Student: One residue stands out on this target, a DUF2283 domain-containing protein from a Verrucomicrobiota bacterium: an acidic glutamate on a strand, with greasy side chains close by. The binder is a nanobody. Here is the target's sequence: MSSVKHMLFVRSSKPPIVEIDSESGGVYVRFSDKAVAKTIERQSDGPIITVDVDRQGEVVGIEGLCFTEFSLSQILRQASVRADRVDLSKARFRTAASAHAAAVA
And this is the starting nanobody: QVQLQESGGGLVQAGGSLRLSCAASGSTFSIKIMGWYRQAPGKQRELVAVIAGSLTYYADSVKGRFTISRDNAKNTVYLQMDSLRPEDTAVYYCNAGPNATDPGAYWGQGTQVTVSS

Predicted complex (target, then binder):
């Protein structure tokens, strides 16, 4: 009948890799290389937000679409994800624009 | 290999309605995201609406007037356009892809929408 958002957790302290496509406002914040077992949708009036989790329910990554601007703290908050052991200042940012050169090379 | 086929464009008076359809065929198992973009003459292509699972996004200029929906069994996305305005005149393109940051996304050939005053 109604759904209650569950807080999800990043268990690792490894800094995330953040891929950005500025044209679509697309963002992927990757915390883990583990296989995605399930994708959880987060309702929002603005950007589209989903959370990928592994078989243990631990966060693999957060996907966002249609952001006009963002911070990692905002993305974590909107996704209801806790990453308390991660130093977000050490996140590595990569462009992933349509036809991104790294993806083609 | 995915092919996208748009339909439903045409000429309509301001205040009128149109329903666009876009059917995906081929190797459609990887399509997670579908959407609509538009391009008016002399302007850059702009995002209109996106659907991913049950989640939707609309550009501010179309909120409350346009509705995106999807028939997962047919891999078909729809754009219901109500309260049309002359500034909605554009070629409308269907787009589909596996995720927001994948440059391999697929595009249709476009369908013209013309809104007369």
Which glutamate is it, and what does the nanobody do there?

Tutor: It is the target's E63, near the target's L65 and I48. In the starting design, the binder's K32 forms a salt bridge with E63, while its I33 and A100 rest on L65. The binder's V50, L55 and Y57 gather around I48, and its S54 hydrogen-bonds to the target's E41. Numbers simply count along each chain, not by an antibody scheme. Everything here, structures and outcomes alike, is computed rather than measured. Each step alters the best design so far, and a change is kept only if the predictions favor it.

Student: First step: Y to S at position 57 with P to Q at position 103. Y57 touches the target's I48 and C66; P103 only grazes A97, S98 and H100. Does this variant represent an improvement in predicted binding?

Tutor: No, a predicted regression, so both substitutions are dropped. The model gives no reliable placement for either new side chain. Serine is much smaller than tyrosine, so lost contact at I48 and C66 is a plausible cause, but the two changes can't be separated.

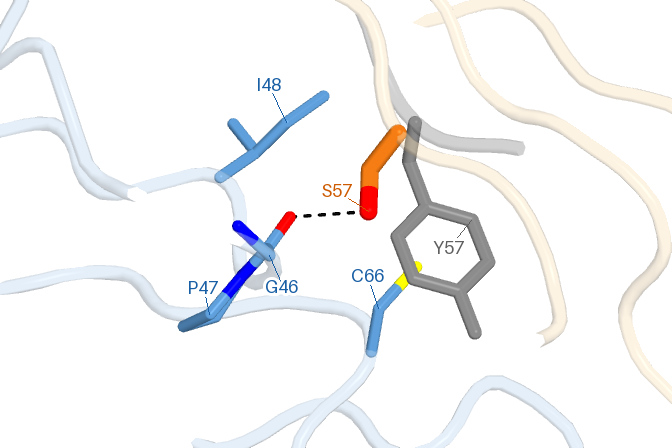
Y to S at position 57, near the target's G46, P47, I48 and C66; the old side chain is gray, the new one orange and the target's residues blue. Throughout, dashed lines are the polar contacts of just the one model drawn; the description keeps to bonds found in a majority of the models.

Student: Next, P to W at position 103, where the proline still only grazes A97, S98 and H100 of the target. Would it be a stronger or a weaker candidate?

Tutor: Stronger, by prediction, so W103 is carried forward. The binder shifts on the target, and W103 now lies against the target's S24 and L65, with a hydrogen bond to S24. The binder's A100 also gains contact with E63, and its T101 with E19. A large aromatic side chain probably helps by covering more surface.

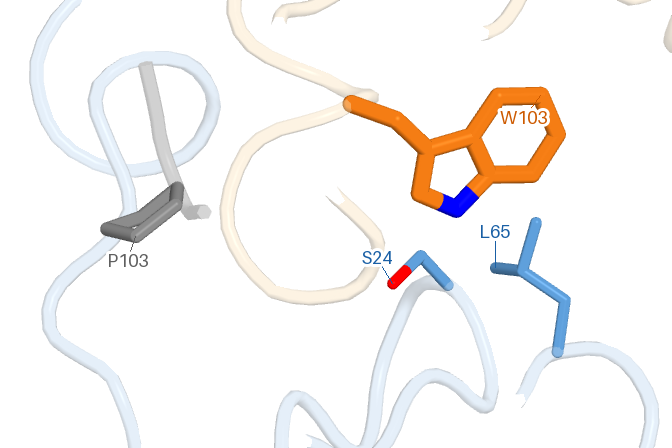
P to W at position 103, with the old binder laid onto the new pose, beside the target's S24 and L65.

Student: Now L to I at position 55 plus T to D at position 101. L55 touches the target's E41, Q43 and I48; T101 touches E19, V27 and Y28. Categorise the pair: affinity-enhancing, affinity-reducing or affinity-neutral?

Tutor: Affinity-neutral, as predicted, and the best design so far stands. The binder adopts a different pose, with I55 against the target's G25 and F70 and D101 holding no steady contact. With the whole arrangement changed, this says little about either position.

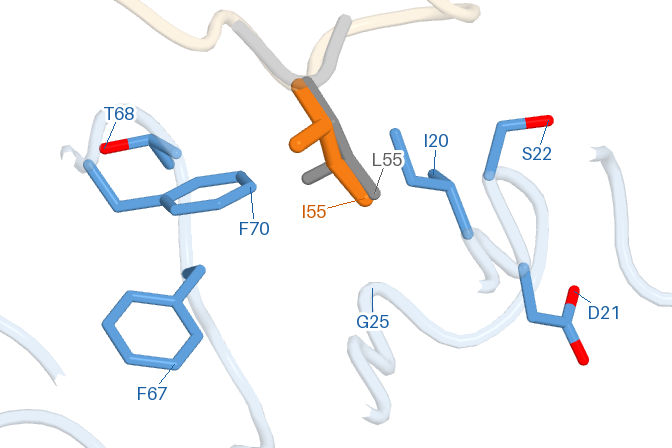
L to I at position 55, with the old binder laid onto the new pose, among the target's I20, D21, S22, G25, F67, T68 and F70.

Student: Take L to F at position 55 with Y to W at position 57. L55 touches the target's E41, Q43 and I48, and Y57 touches I48 and C66. Is predicted binding gained or reduced?

Tutor: Reduced, and by a wide margin, so neither is kept. No dependable position emerges for F55 or W57. Both are bulky, so crowding around I48 is possible, but the pair doesn't show which one does the harm.

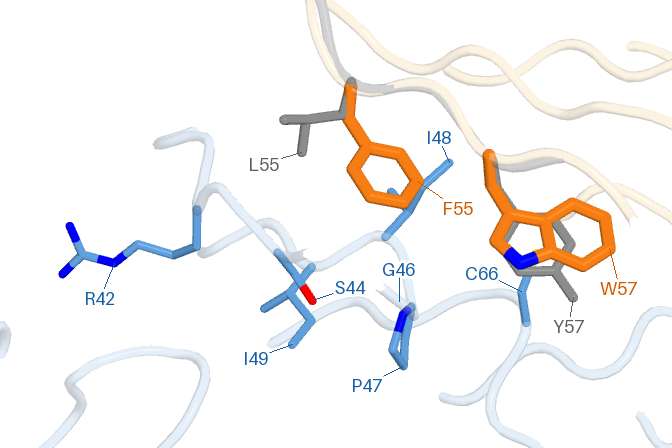
L to F at position 55 and Y to W at position 57, laid onto the earlier design's pose near the target's R42, S44, G46, P47, I48, I49 and C66.

Student: What about A to P at position 52 with A to Y at position 100? A52 brushes the target's E41 and I48. A100 touches G26, E63 and L65, and its backbone hydrogen-bonds to S24 and E63. Is this an improvement in predicted binding?

Tutor: No, a large predicted regression, and both are dropped. Neither new residue can be placed with any certainty. Tyrosine is far larger than alanine and may not fit at position 100, but proline could equally be to blame.

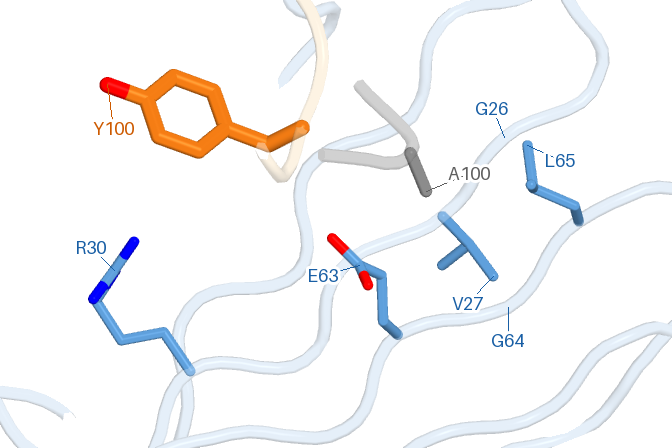
A to Y at position 100, laid onto the earlier design's pose near the target's G26, V27, R30, E63, G64 and L65.

Student: Position 52 again, alone this time: A to R, replacing an alanine that just brushes the target's E41 and I48. A stronger or a weaker candidate?

Tutor: Much stronger, by prediction, so R52 joins W103 in the best design so far. R52 lies along the target's I48, T50 and L65 and forms a salt bridge with E63. Its positive charge, opposite that glutamate, is the likely reason.

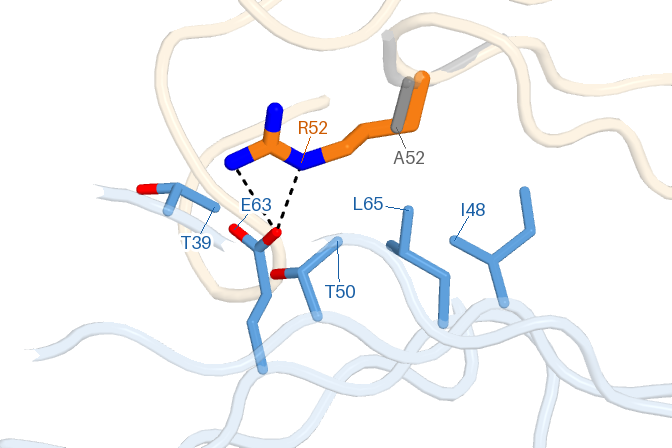
A to R at position 52, with the target's T39, I48, T50, E63 and L65.

Student: Then V to I at position 50 with S to A at position 54. V50 touches the target's I48 and C66; S54 hydrogen-bonds to E41 through both backbone and side chain. Which category?

Tutor: Affinity-reducing, the predictions say, so V50 and S54 stay. I50 keeps the same two contacts. A54 keeps the backbone hydrogen bond to E41 but has no hydroxyl to make the other. That loss may matter, though the pair doesn't prove it.

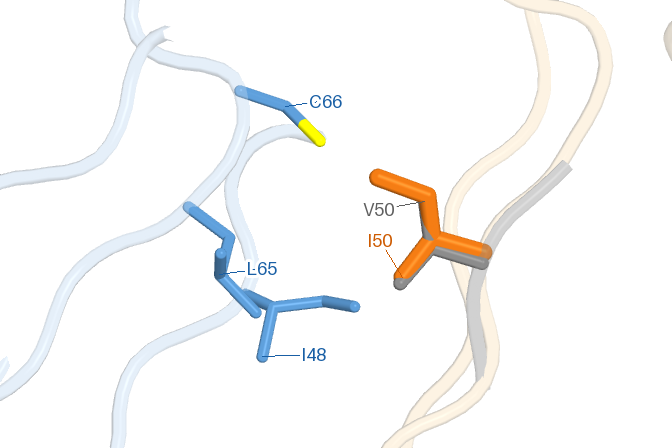
V to I at position 50, facing the target's I48, L65 and C66.

Student: L to M at position 55, where leucine touches the target's E41, Q43 and I48. Is predicted binding gained or reduced?

Tutor: Reduced, so L55 stays. M55 still meets E41 and I48 but loses Q43. Methionine is about as greasy as leucine, so the lost contact, rather than polarity, is the likelier cause.

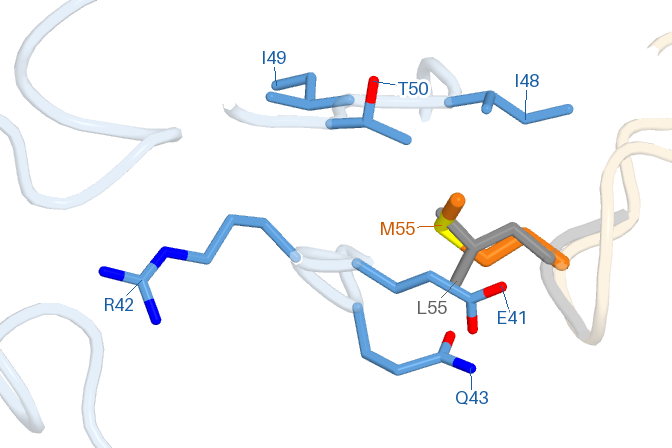
L to M at position 55, with the target's E41, R42, Q43, I48, I49 and T50.

Student: Y to E at position 57, alone. The tyrosine now touches the target's G46, I48 and C66. Does predicted binding improve?

Tutor: No, it is a large predicted regression, and Y57 stays. E57 touches the same three residues, but the binder's V50 loses I48 and C66. The binder's T101 gains a hydrogen bond to E19 and contact with I20, evidently not enough to compensate. A negative charge probably suits this uncharged patch poorly.

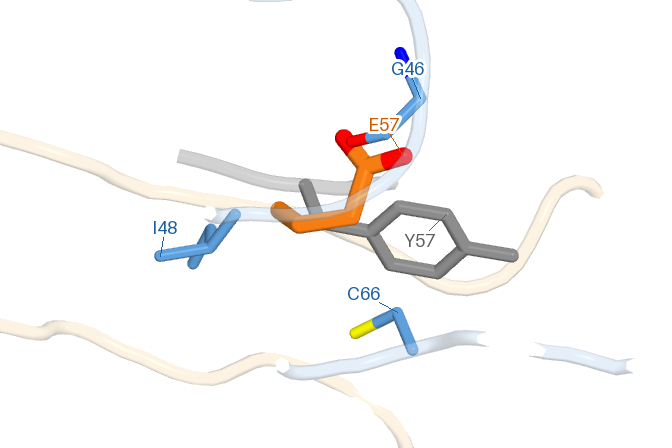
Y to E at position 57, beside the target's G46, I48 and C66.

Student: A to S at position 100. The alanine touches the target's G26, E63 and L65, with backbone hydrogen bonds to S24 and E63. Stronger or weaker?

Tutor: Weaker, by prediction, so A100 stays. S100's side chain gains a hydrogen bond to the backbone of V27, but the contact with G26 and the backbone bond to S24 are gone. The added polar group seems not to repay those losses.

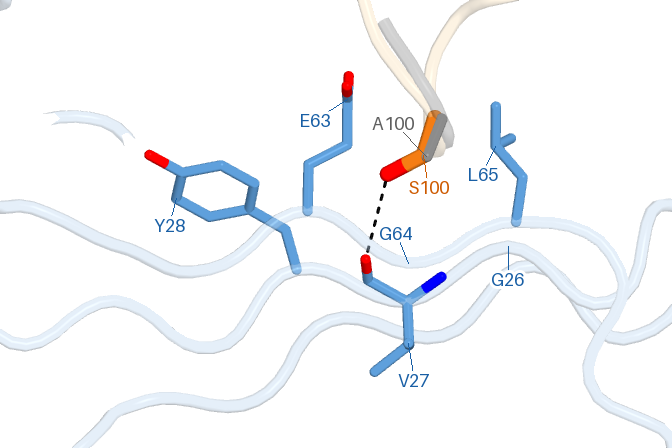
A to S at position 100, near the target's G26, V27, Y28, E63, G64 and L65.

Student: L to I at position 55 came up earlier in company. Now it stands alone, replacing the leucine that touches the target's E41, Q43 and I48. How would you categorise it?

Tutor: Strongly affinity-reducing, as predicted, and L55 stays. I55 keeps E41 and I48 but loses Q43. Isoleucine is as greasy as leucine but differently shaped, which may matter; the one lost contact hardly explains so large a drop.

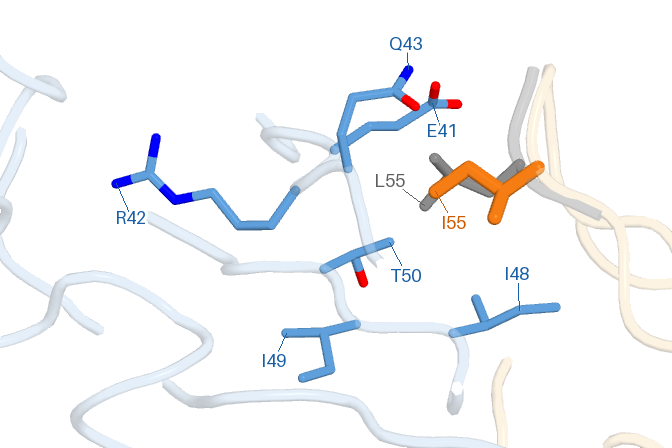
L to I at position 55, alongside the target's E41, R42, Q43, I48, I49 and T50.

Student: V to W at position 50 with R to V at position 52. V50 touches the target's I48 and C66; R52 touches I48, T50 and L65 and holds the salt bridge with E63. Predicted binding gained or reduced?

Tutor: Greatly reduced, so both originals stay. The model can't settle where W50 or V52 goes. Valine has no charge to pair with E63, a likely part of the loss, but the bulky tryptophan may contribute too.

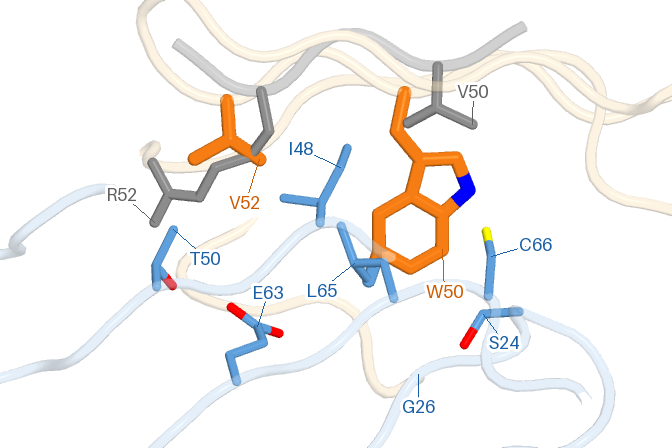
R to V at position 52 and V to W at position 50, near the target's S24, G26, I48, T50, E63, L65 and C66.

Student: D to H at position 102 with G to L at position 104. Neither original residue has a steady contact with the target. Is this an improvement?

Tutor: Yes, a predicted improvement, and both are carried forward with W103 and R52. L104 rests on the target's E23 and S24, while H102 only skims D21, A96, A97 and S98. The larger leucine probably adds useful contact, but the gain belongs to the pair.

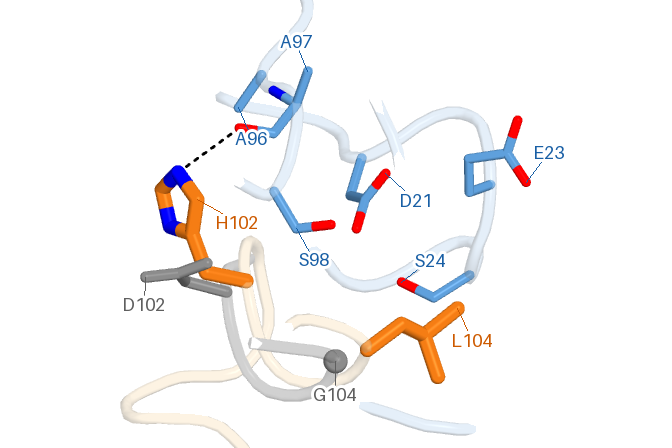
D to H at position 102 and G to L at position 104, with the target's D21, E23, S24, A96, A97 and S98.

Student: S to D at position 54 with T to I at position 101. S54 hydrogen-bonds to the target's E41 through backbone and side chain; T101 touches E19 and V27. A stronger or a weaker candidate?

Tutor: Neither; the two designs are predicted to be about equivalent, so nothing changes. D54 keeps only the backbone bond and sets a negative charge near E41's own. I101 adds contacts with I20 and Y28. A cost and a gain may be cancelling, but that is a guess.

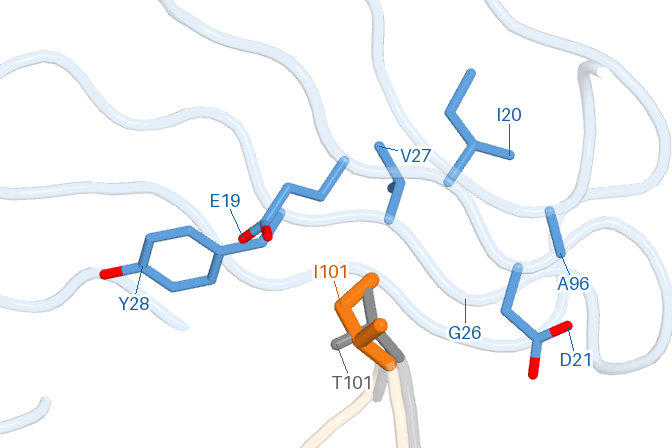
T to I at position 101, among the target's E19, I20, D21, G26, V27, Y28 and A96.

Student: A to I at position 100, where alanine touches the target's E63 and L65 and its backbone hydrogen-bonds to E63. Which category?

Tutor: Strongly affinity-reducing, by prediction, so A100 stays. I100 keeps all that and adds G26 and Y28, and the binder's R52 touches more of E63. Yet the binder's T101 loses E19 and V27. The extra bulk may be disturbing its neighbor.

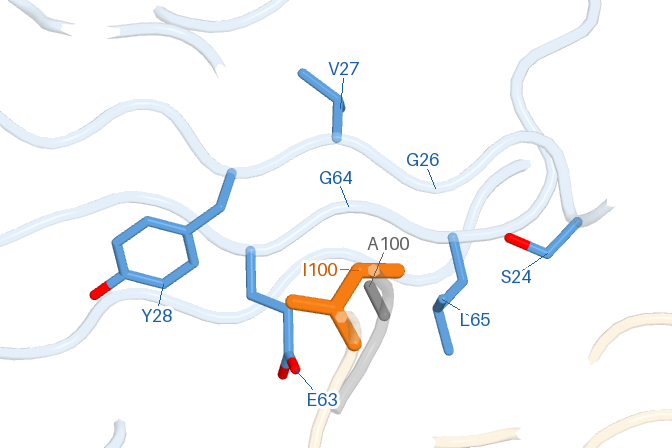
A to I at position 100, near the target's S24, G26, V27, Y28, E63, G64 and L65.

Student: L to G at position 55, removing the side chain that touches the target's E41, Q43 and I48. Predicted binding gained or reduced?

Tutor: Reduced, and L55 stays. G55 merely grazes E41 and I48. The binder's Y37 gains a hydrogen bond to the backbone of E23, but this apparently doesn't make up for the missing greasy side chain.

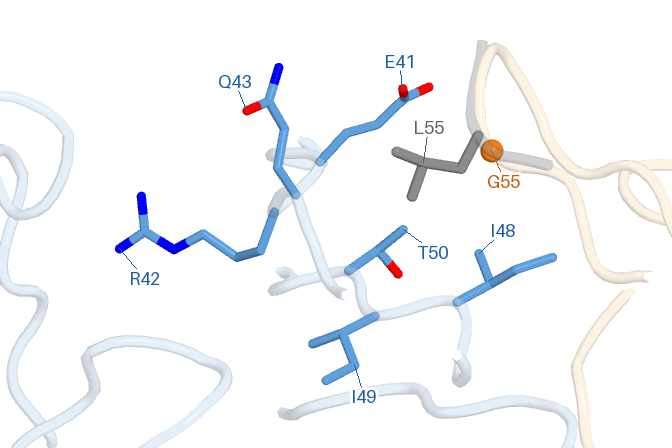
L to G at position 55, with the target's E41, R42, Q43, I48, I49 and T50.

Student: R to D at position 52. The arginine touches the target's I48 and T50 and pairs with E63. Does predicted binding improve?

Tutor: No, a large predicted regression, so R52 stays. D52 touches I48 but puts a negative charge near E63, and repulsion is the likely reason. The binder's K32 takes up a salt bridge with E63 and A100's backbone bonds to S24, while W103 loses its hydrogen bond to S24.

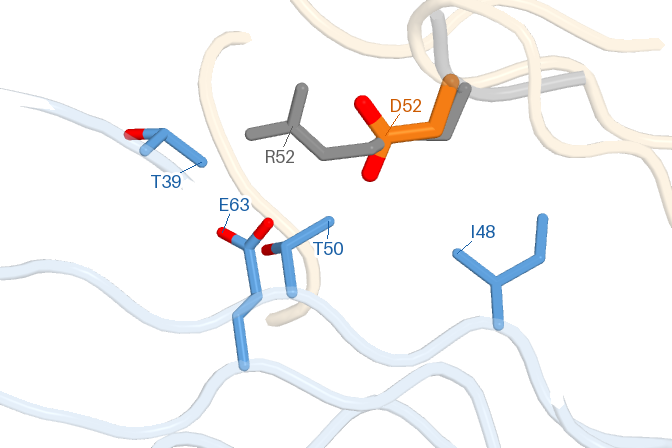
R to D at position 52, facing the target's T39, I48, T50 and E63.

Student: I to L at position 33 with V to F at position 50. I33 rests on the target's L65, V50 on I48. Stronger or weaker?

Tutor: Much weaker, by prediction, and both originals stay. L33 has only slight contact with E63 and L65, whereas F50 reaches I48, L65 and C66. More contact at position 50 doesn't rescue the design, and the pair leaves the culprit open.

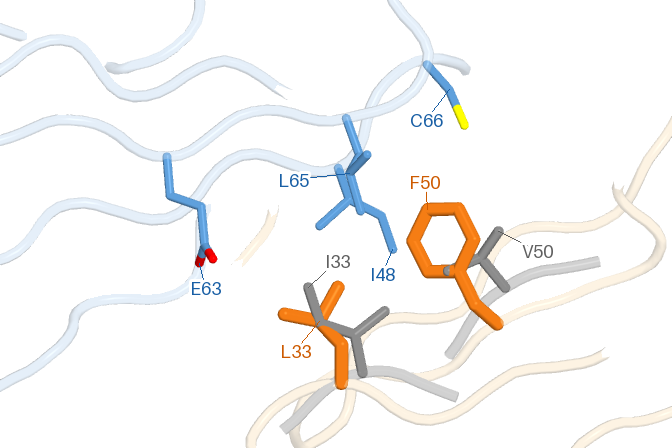
V to F at position 50 and I to L at position 33, near the target's I48, E63, L65 and C66.

Student: L to V at position 55, again replacing contacts with the target's E41, Q43 and I48. Which category?

Tutor: Affinity-reducing, as predicted, so L55 stays. V55 touches the same three residues, and the binder's R52 also reaches L65. The contacts don't explain the drop; valine's smaller size may play a part.

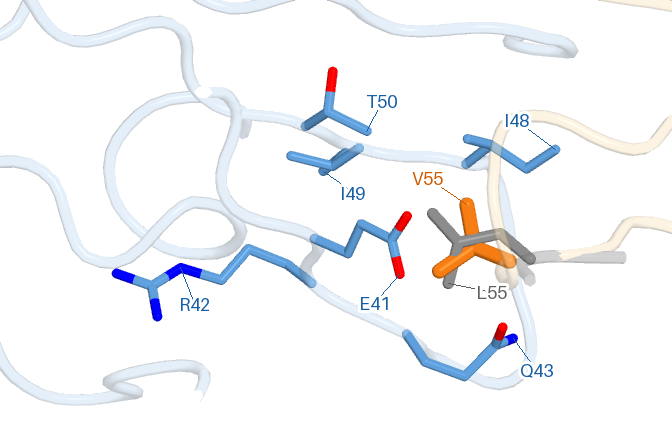
L to V at position 55, beside the target's E41, R42, Q43, I48, I49 and T50.

Student: Which design ends up best overall?

Tutor: The one carrying R52, H102, W103 and L104, predicted to bind far more strongly than the start: QVQLQESGGGLVQAGGSLRLSCAASGSTFSIKIMGWYRQAPGKQRELVAVIRGSLTYYADSVKGRFTISRDNAKNTVYLQMDSLRPEDTAVYYCNAGPNATHWLAYWGQGTQVTVSS

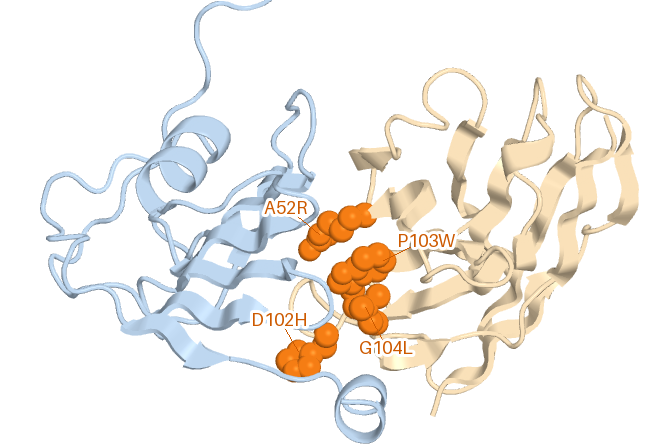
The whole final complex, target pale blue and binder pale orange, with the side chains that differ from the start as orange spheres.

Student: So what does this target want from a binder?

Tutor: The predictions favor a positive charge at position 52 to meet the target's E63: arginine helps greatly, aspartate hurts greatly. They favor leucine at position 55, over E41, Q43 and I48; isoleucine, valine, methionine and glycine all do worse there alone. Position 100 favors small, nonpolar alanine, since serine and isoleucine both lose ground. Position 57 favors tyrosine against G46, I48 and C66, and glutamate is best avoided.

At position 103, a broad aromatic that reaches S24 and L65 is favored. Leucine at 104 looks useful beside it, though it was only tried together with H102. Keeping I33, V50 and S54 is the cautious choice, because their replacements came only in pairs. Above all, touching more of the target isn't enough: I100 gains contacts and is still predicted to bind much less well.